Designing a minibinder against a DUF3658 domain-containing protein

An aspartate at the edge of a hydrophobic helical patch marks this site on the DUF3658 domain-containing protein from Paraburkholderia domus. All structures here are computed, so read every effect on binding as a prediction rather than a measurement.

Target: MKKDLEGNRSSARSFALTPSQQGIVDKLDEPALREIDAAILKNVSQDWRKVAMVVGLAMLELKNRVRGIPDVFYSQRVTVLAEQGSIEASGDLMQMQQCEVRLRSRQ

Starting binder, 85 residues: DKMTKEEIYEKIKKILVKMLEEIAKNGESKRFKKFIKKIKAPDIKAEELEDIIKVLLVLAKAFSSDKIRHLPRELINLLDELDDQ

Predicted structure:
Amino acid sequence: MKKDLEGNRSSARSFALTPSQQGIVDKLDEPALREIDAAILKNVSQDWRKVAMVVGLAMLELKNRVRGIPDVFYSQRVTVLAEQGSIEASGDLMQMQQCEVRLRSRQ
Amino acid sequence: DKMTKEEIYEKIKKILVKMLEEIAKNGESKRFKKFIKKIKAPDIKAEELEDIIKVLLVLAKAFSSDKIRHLPRELINLLDELDDQ
Repeated sequence: MKKDLEGNRSSARSFALTPSQQGIVDKLDEPALREIDAAILKNVSQDWRKVAMVVGLAMLELKNRVRGIPDVFYSQRVTVLAEQGSIEASGDLMQMQQCEVRLRSRQ
Repeated sequence: DKMTKEEIYEKIKKILVKMLEEIAKNGESKRFKKFIKKIKAPDIKAEELEDIIKVLLVLAKAFSSDKIRHLPRELINLLDELDDQ
């Protein structure tokens, strides 16, 4: 979080993970991913909500959140959930502050 | 003017409370009030505060309010000052 993060922190604000961040993410097991996805889904509602709001609320609720995982990774999980049909997306999912999501209606 | 470490932490807490109060106007106010209370607690740990900072920088992306859009930069500047202590 502080300015003395590794030398690729300036690039960490892009929509891609840095190599260091990718290394942390690569160590996540399936239960950890399910916990992240569950936190995201818990904060998606029937009404449209900005992805940045959903991600921020999910990060706030995760009690054992893995340090070093950036918000970009959480938005990538939102993309996975949208591709799987669990949620609806409107706008460019890579634009976290503009894209919105909501729960998909049951069949 | 150089601020003490305690003065820097107090400024950080005030900014976080301002951000949470503005965000709370858009719903989820009970959840955000809990975090305001946590930030104001005299025994809050630095790790807890740093975690709240990270999350609020993300939540701030969901809002374009003129009242809070400059606060992420102020937080980063204060963290830089704290690191120099």

That aspartate, target D71, forms a salt bridge with binder K61. The binder's second and third helices cover the patch, which includes target M53, G56, L57, M59 and L60. Each variant is compared with the parent, meaning the best design so far. All mutations are in the binder, and only improved variants are carried forward.

1. E28F/E50S/I53R changes a loop glutamate paired with target R49 and two helix 3 residues: E50, against target M1, and I53, with no stable contact. For this binder, the combination is predicted to hinder binding. F28 reaches target L57, but the salt bridge and M1 contact disappear, perhaps a poor exchange.

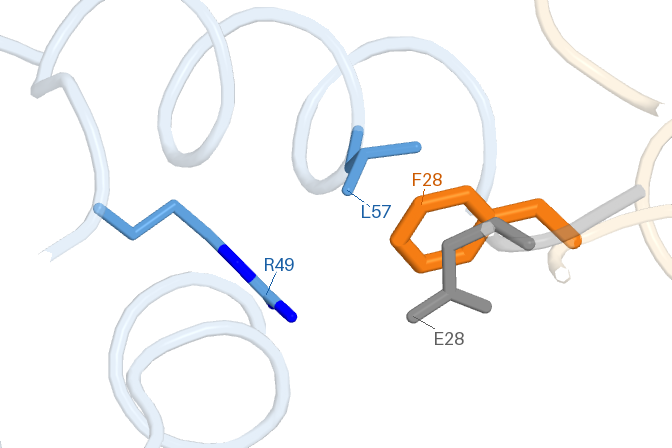
E28F near target R49 and L57, with the old side chain gray, the new one orange and target residues blue. Here and below, any dashes link polar atoms that lie close in one sampled model; a bond that most other predictions lack is treated as absent in the text.

2. E50L alone replaces the glutamate resting on target M1. For binding to the target, it is computed to be inconsequential. The leucine finds no lasting partner, and binder A62 stops packing against target K50, suggesting that neither lost contact matters much here.

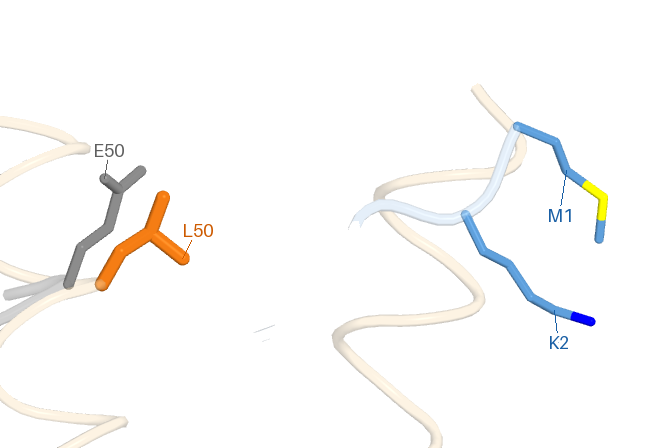
E50L beside target M1 and K2.

3. E47D/V55I/V58T alters helix 3, where E47 has no regular partner, V55 touches target G56, M59 and L60, and V58 touches target V55, G56 and D71. Once these mutations are made, the binder is expected to grip more tightly, and it becomes the parent. D47 gains a salt bridge and backbone hydrogen bond with target R67, while I55 stays on target M59 and L60. T58 keeps valine's branched shape and adds a hydrogen bond to target D71. The new polar contacts plausibly help, though no mutation is isolated.

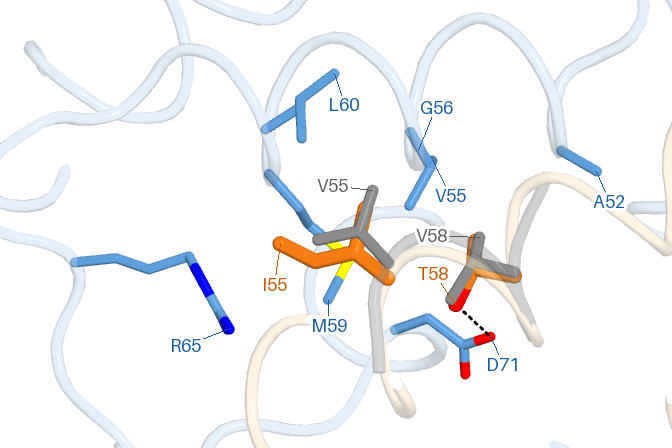
V58T and V55I among target V55, G56, M59, L60 and D71.

4. F32W/L82F enlarges a helix 2 ring lying on target L57 and L60, and a helix 4 leucine outside the interface. Grafting the pair onto the parent loosens its modelled grip. W32 keeps both partners and F82 finds none, but binder R31 loses target L60 and binder T58 loses target M59. Tryptophan's bulk may disturb nearby packing.

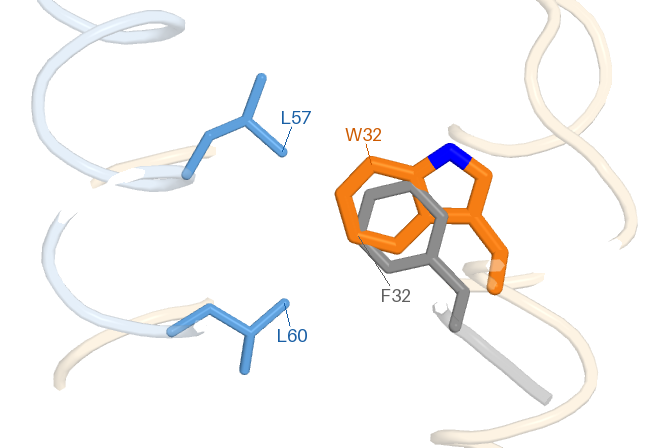
F32W against target L57 and L60.

5. S64T adds a methyl group to a loop residue with no persistent target contact. Should it be made, recognition is predicted to continue essentially unaltered. T64 only grazes target K50. Binder I55 gains target R65 while binder T58 loses target M59, shifts that may offset each other.

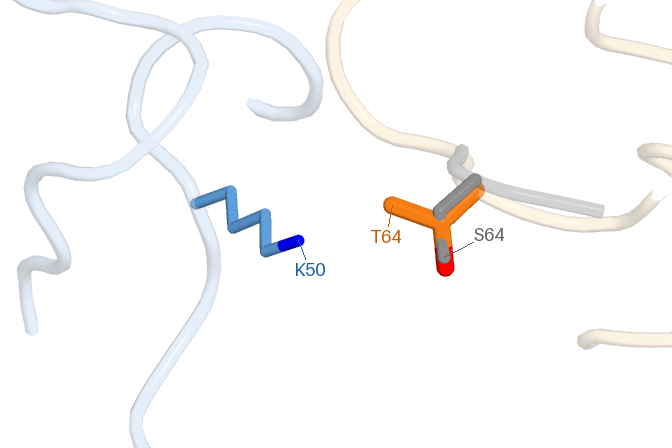
S64T near target K50.

6. K11E/F35A reverses a helix 1 charge away from the interface and removes a helix 2 ring touching target L60. Predicted affinity turns out higher, so both mutations join the parent. Neither new residue holds on to the target, and the contacts do not explain the gain.

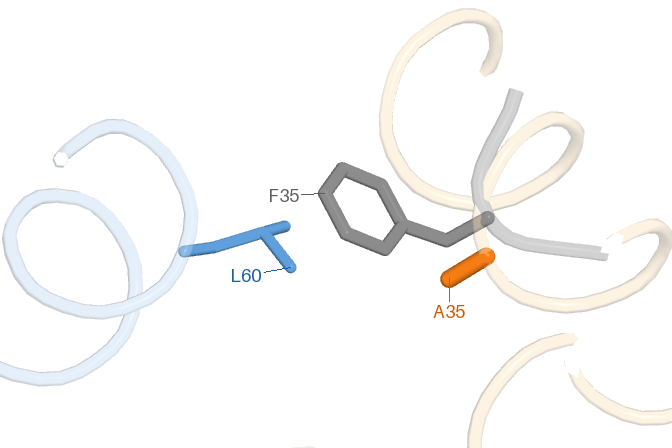
F35A beside target L60.

7. A62W replaces a helix 3 alanine nestled against target K50, A52 and M53. For this binder, the mutation hinders modelled binding. Tryptophan touches the same residues, but binder L59 and F63 both lose target M53. The large ring probably crowds its neighbours off that methionine.

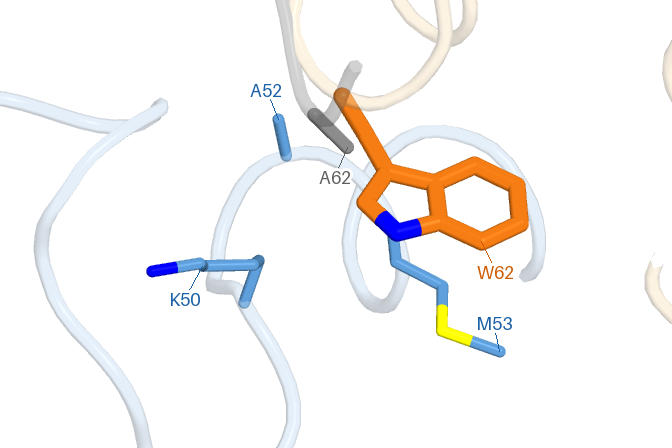
A62W with target K50, A52 and M53.

8. K54V swaps a helix 3 lysine that leans on target L5. The change is predicted to be beneficial for binding and is carried forward. Valine touches the same leucine, and a compact nonpolar side chain may suit that partner better than a flexible, charged one.

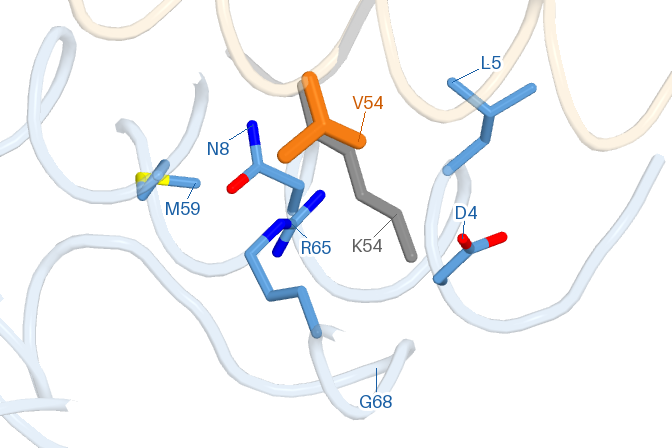
K54V near target D4, L5, N8 and M59.

9. D47E/L79F/L82Q lengthens the residue hydrogen-bonded to target R67 and changes two helix 4 leucines: L79, on target M1 and L5, and L82, brushing M1. With these in place, recognition is expected to deteriorate. Each keeps its partners, yet binder D51 loses its salt bridge to target R67, and binder E50 and V54 lose target L5. Added bulk at 47 or 79 could be responsible.

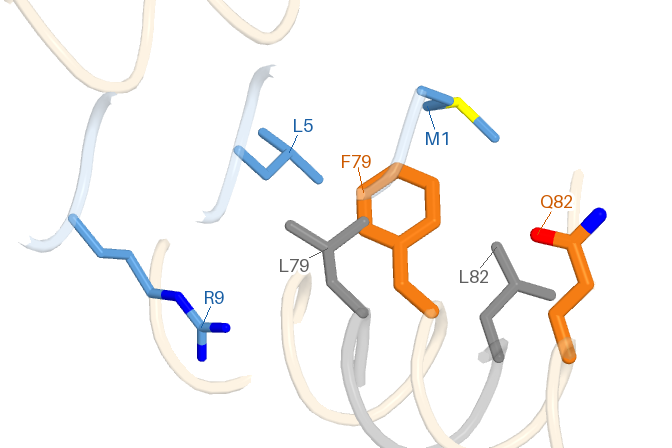
L79F and L82Q near target M1, L5 and R9.

10. V54D/K61M/D84A replaces the valine on target L5, the lysine that pairs with target D71 and touches M96, and a noncontacting helix 4 aspartate. Computed affinity comes out lower. D54 leaves L5, and A84 makes no contact. M61 lies against target R13, A52, M96 and Q97 but cannot form the salt bridge. The losses at 54 and 61 are both plausible causes.

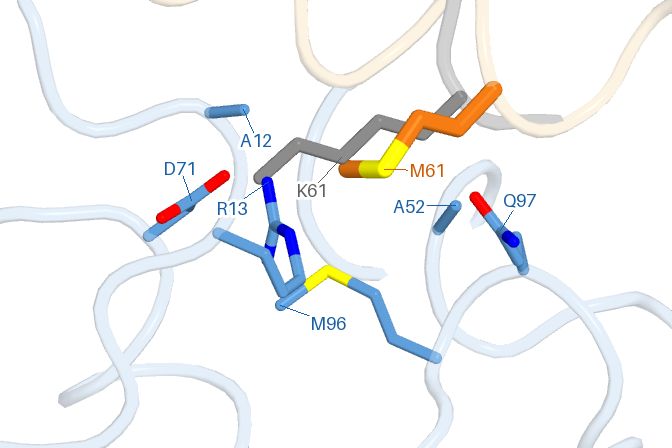
K61M among target R13, A52, D71, M96 and Q97.

11. F63L changes the loop phenylalanine resting on target M53. In this binder, it is predicted to hinder binding. Leucine hardly reaches the methionine, which suggests that the ring's length and broad face are useful. Aromatic rings generally pack well against methionine.

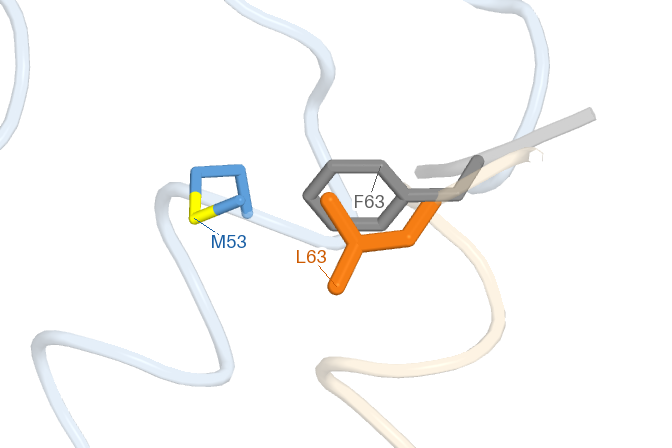
F63L beside target M53.

12. D51I/K61N/L82F changes a helix 3 aspartate bridging target R65 and R67, the lysine paired with target D71, and the leucine skimming target M1. For predicted binding, the set is very harmful. All those salt bridges vanish, N61 touches target Q97 instead, and binder T58 loses target V55 and M59. Losing charge pairs and central packing together likely explains the large drop.

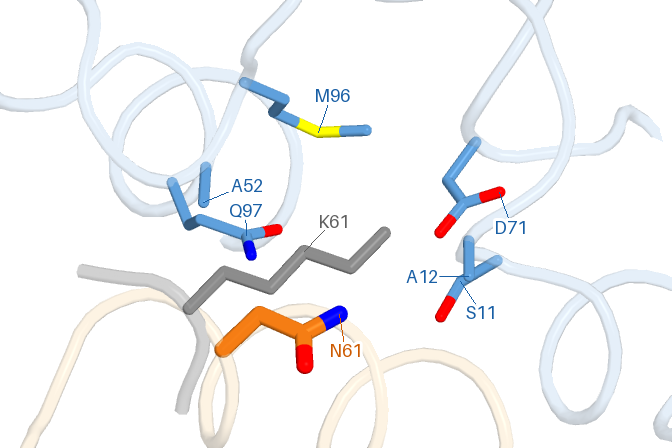
K61N near target D71, M96 and Q97.

13. L82F/D83S alters the end of helix 4, where L82 lightly meets target M1 and D83 has no steady partner. Once mutated, the binder is expected to grip about as tightly as the parent. F82 settles on M1 and S83 grazes target K2, peripheral contacts that seem to add little.

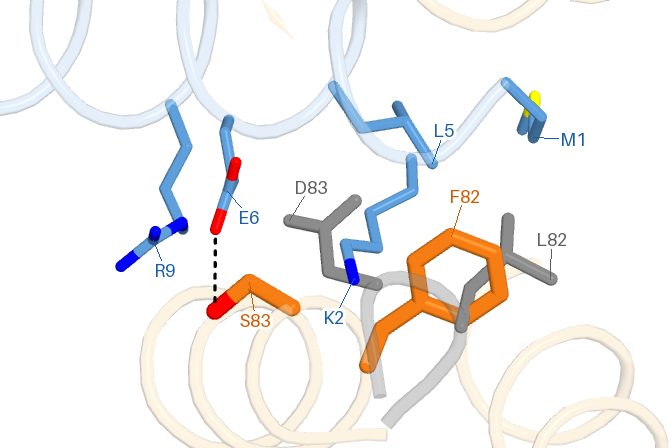
D83S and L82F near target M1, K2 and L5.

14. E6A removes a helix 1 charge that does not engage the target. Grafting it onto the parent leaves the predicted grip about the same. Alanine makes no contact either, consistent with a position remote from the interface.

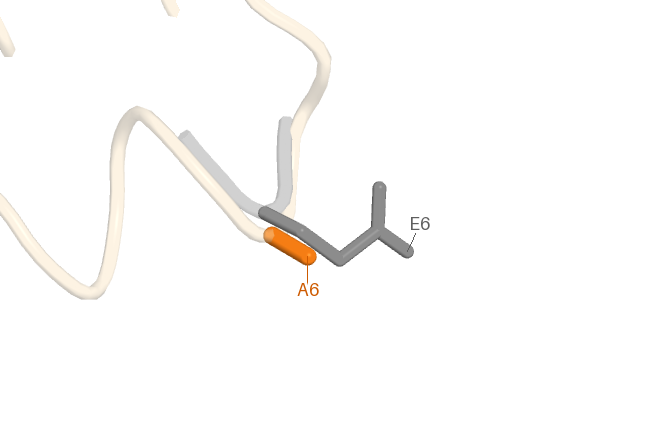
E6A, with no target residue close enough to draw.

15. E10A/R31S/V54A/L57V shortens four side chains. R31 in helix 2 engages target N43, L60 and E61, V54 touches target L5, and binder E10 and L57 have no stable partners. Recognition is predicted to continue much as before. S31 hydrogen-bonds to target E61, and V57 meets target L5 as A54 recedes. These replacements may compensate for the losses, which include binder E28's salt bridge to target R49.

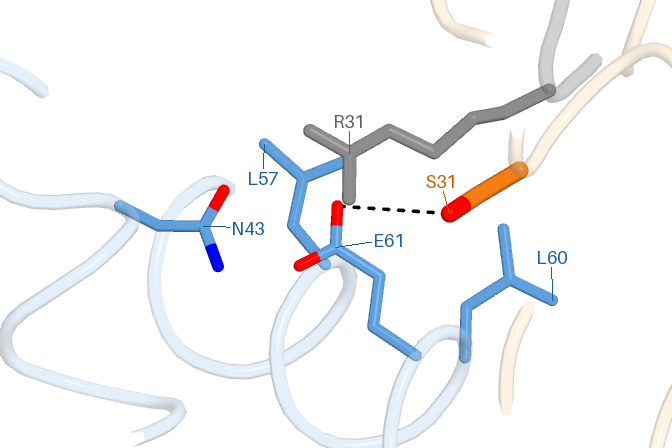
R31S with target N43, L57, L60 and E61.

16. F32V/D47A/L57Q/K61L changes the ring on target L57 and L60, the aspartate at target R67, a noncontacting helix 3 leucine, and the lysine at target D71. Computed affinity turns out far lower. V32 and A47 scarcely reach their partners, and L61 retains only target M96. Q57 gains target L5 and R9, apparently too little to replace several weakened anchors.

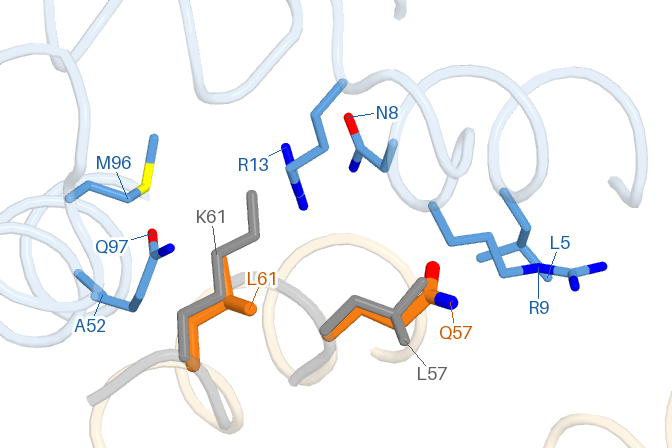
K61L and L57Q near target L5, R9 and M96.

17. V54N/T58M/A62R alters helix 3 at its contact with target L5, its hydrogen bond to target D71, and its close fit against target K50, A52 and M53. For this binder, the trio is expected to hinder binding. N54 barely meets L5, M58 loses the hydrogen bond, and R62 leaves K50 and M53. Binder K61 also loses its salt bridge, so the longer side chains may be displacing the helix.

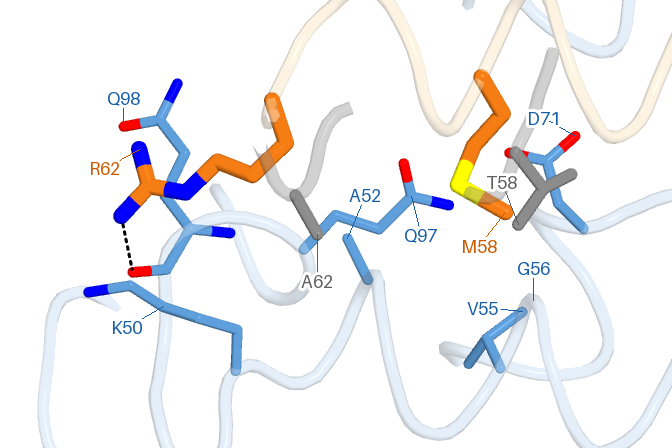
T58M and A62R among target A52, V55, D71, Q97 and Q98.

18. I44L/D51Q/I53S/N77D changes D51, paired with target R65 and R67, and I53, which in this parent touches target L5. Loop residue I44 and helix 4 residue N77 lack target contacts. The set is predicted to be beneficial for binding and is kept. Q51 rests against R67 without either salt bridge, and the other three make no lasting contact, so the contacts leave this gain unexplained.

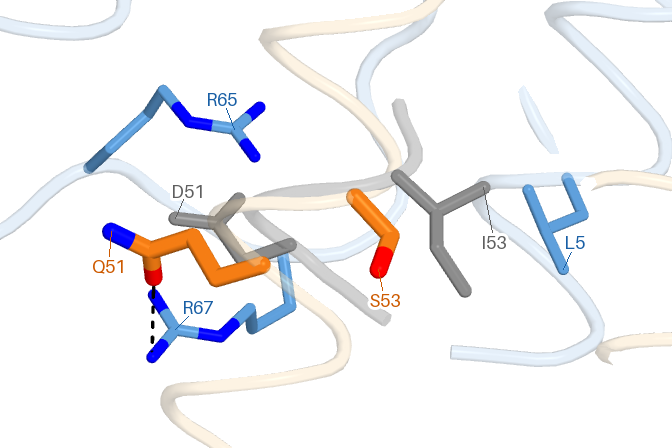
D51Q and I53S near target L5, R65 and R67.

The best design is variant 18, which carries K11E/F35A/I44L/E47D/D51Q/I53S/K54V/V55I/V58T/N77D. It is predicted to bind far better than the start, with a confidently modelled interface.

Final binder: DKMTKEEIYEEIKKILVKMLEEIAKNGESKRFKKAIKKIKAPDLKADELEQISVILLTLAKAFSSDKIRHLPRELIDLLDELDDQ

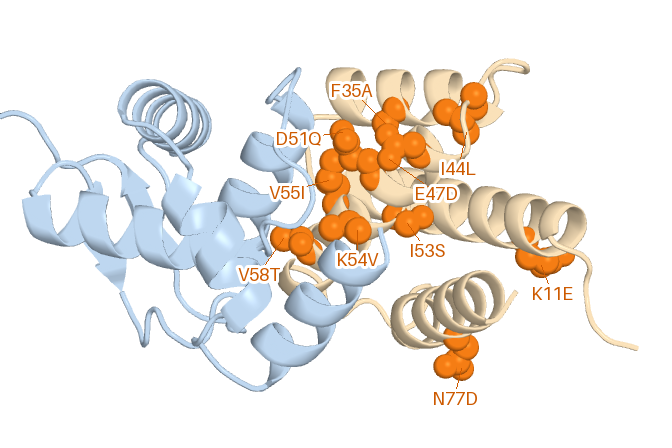
The final complex, with the target pale blue, the binder pale orange and side chains that differ from the start as orange spheres.

Against this target, the predictions favor a hydrophobic face with well-placed polar partners. Binder F32, I55, L59 and F63 cover the target patch from M53 to L60, with a small alanine at 62 and a compact nonpolar residue at 54. Target D71 takes a hydrogen bond from T58 and a salt bridge from K61. Every variant replacing that lysine has weaker predicted binding, though each carries other mutations too. Around the rim, binder E28, R31, D47 and D80 pair with target R49, E61, R67 and R9, respectively. Some rim charges look negotiable, since serine at 31 and glutamine at 51 are tolerated in combination.

The predictions argue against bulk at 62 and against trimming the ring at 63 to leucine. Less directly, they discourage resizing F32, putting a long side chain at 58, or placing aspartate or asparagine at 54.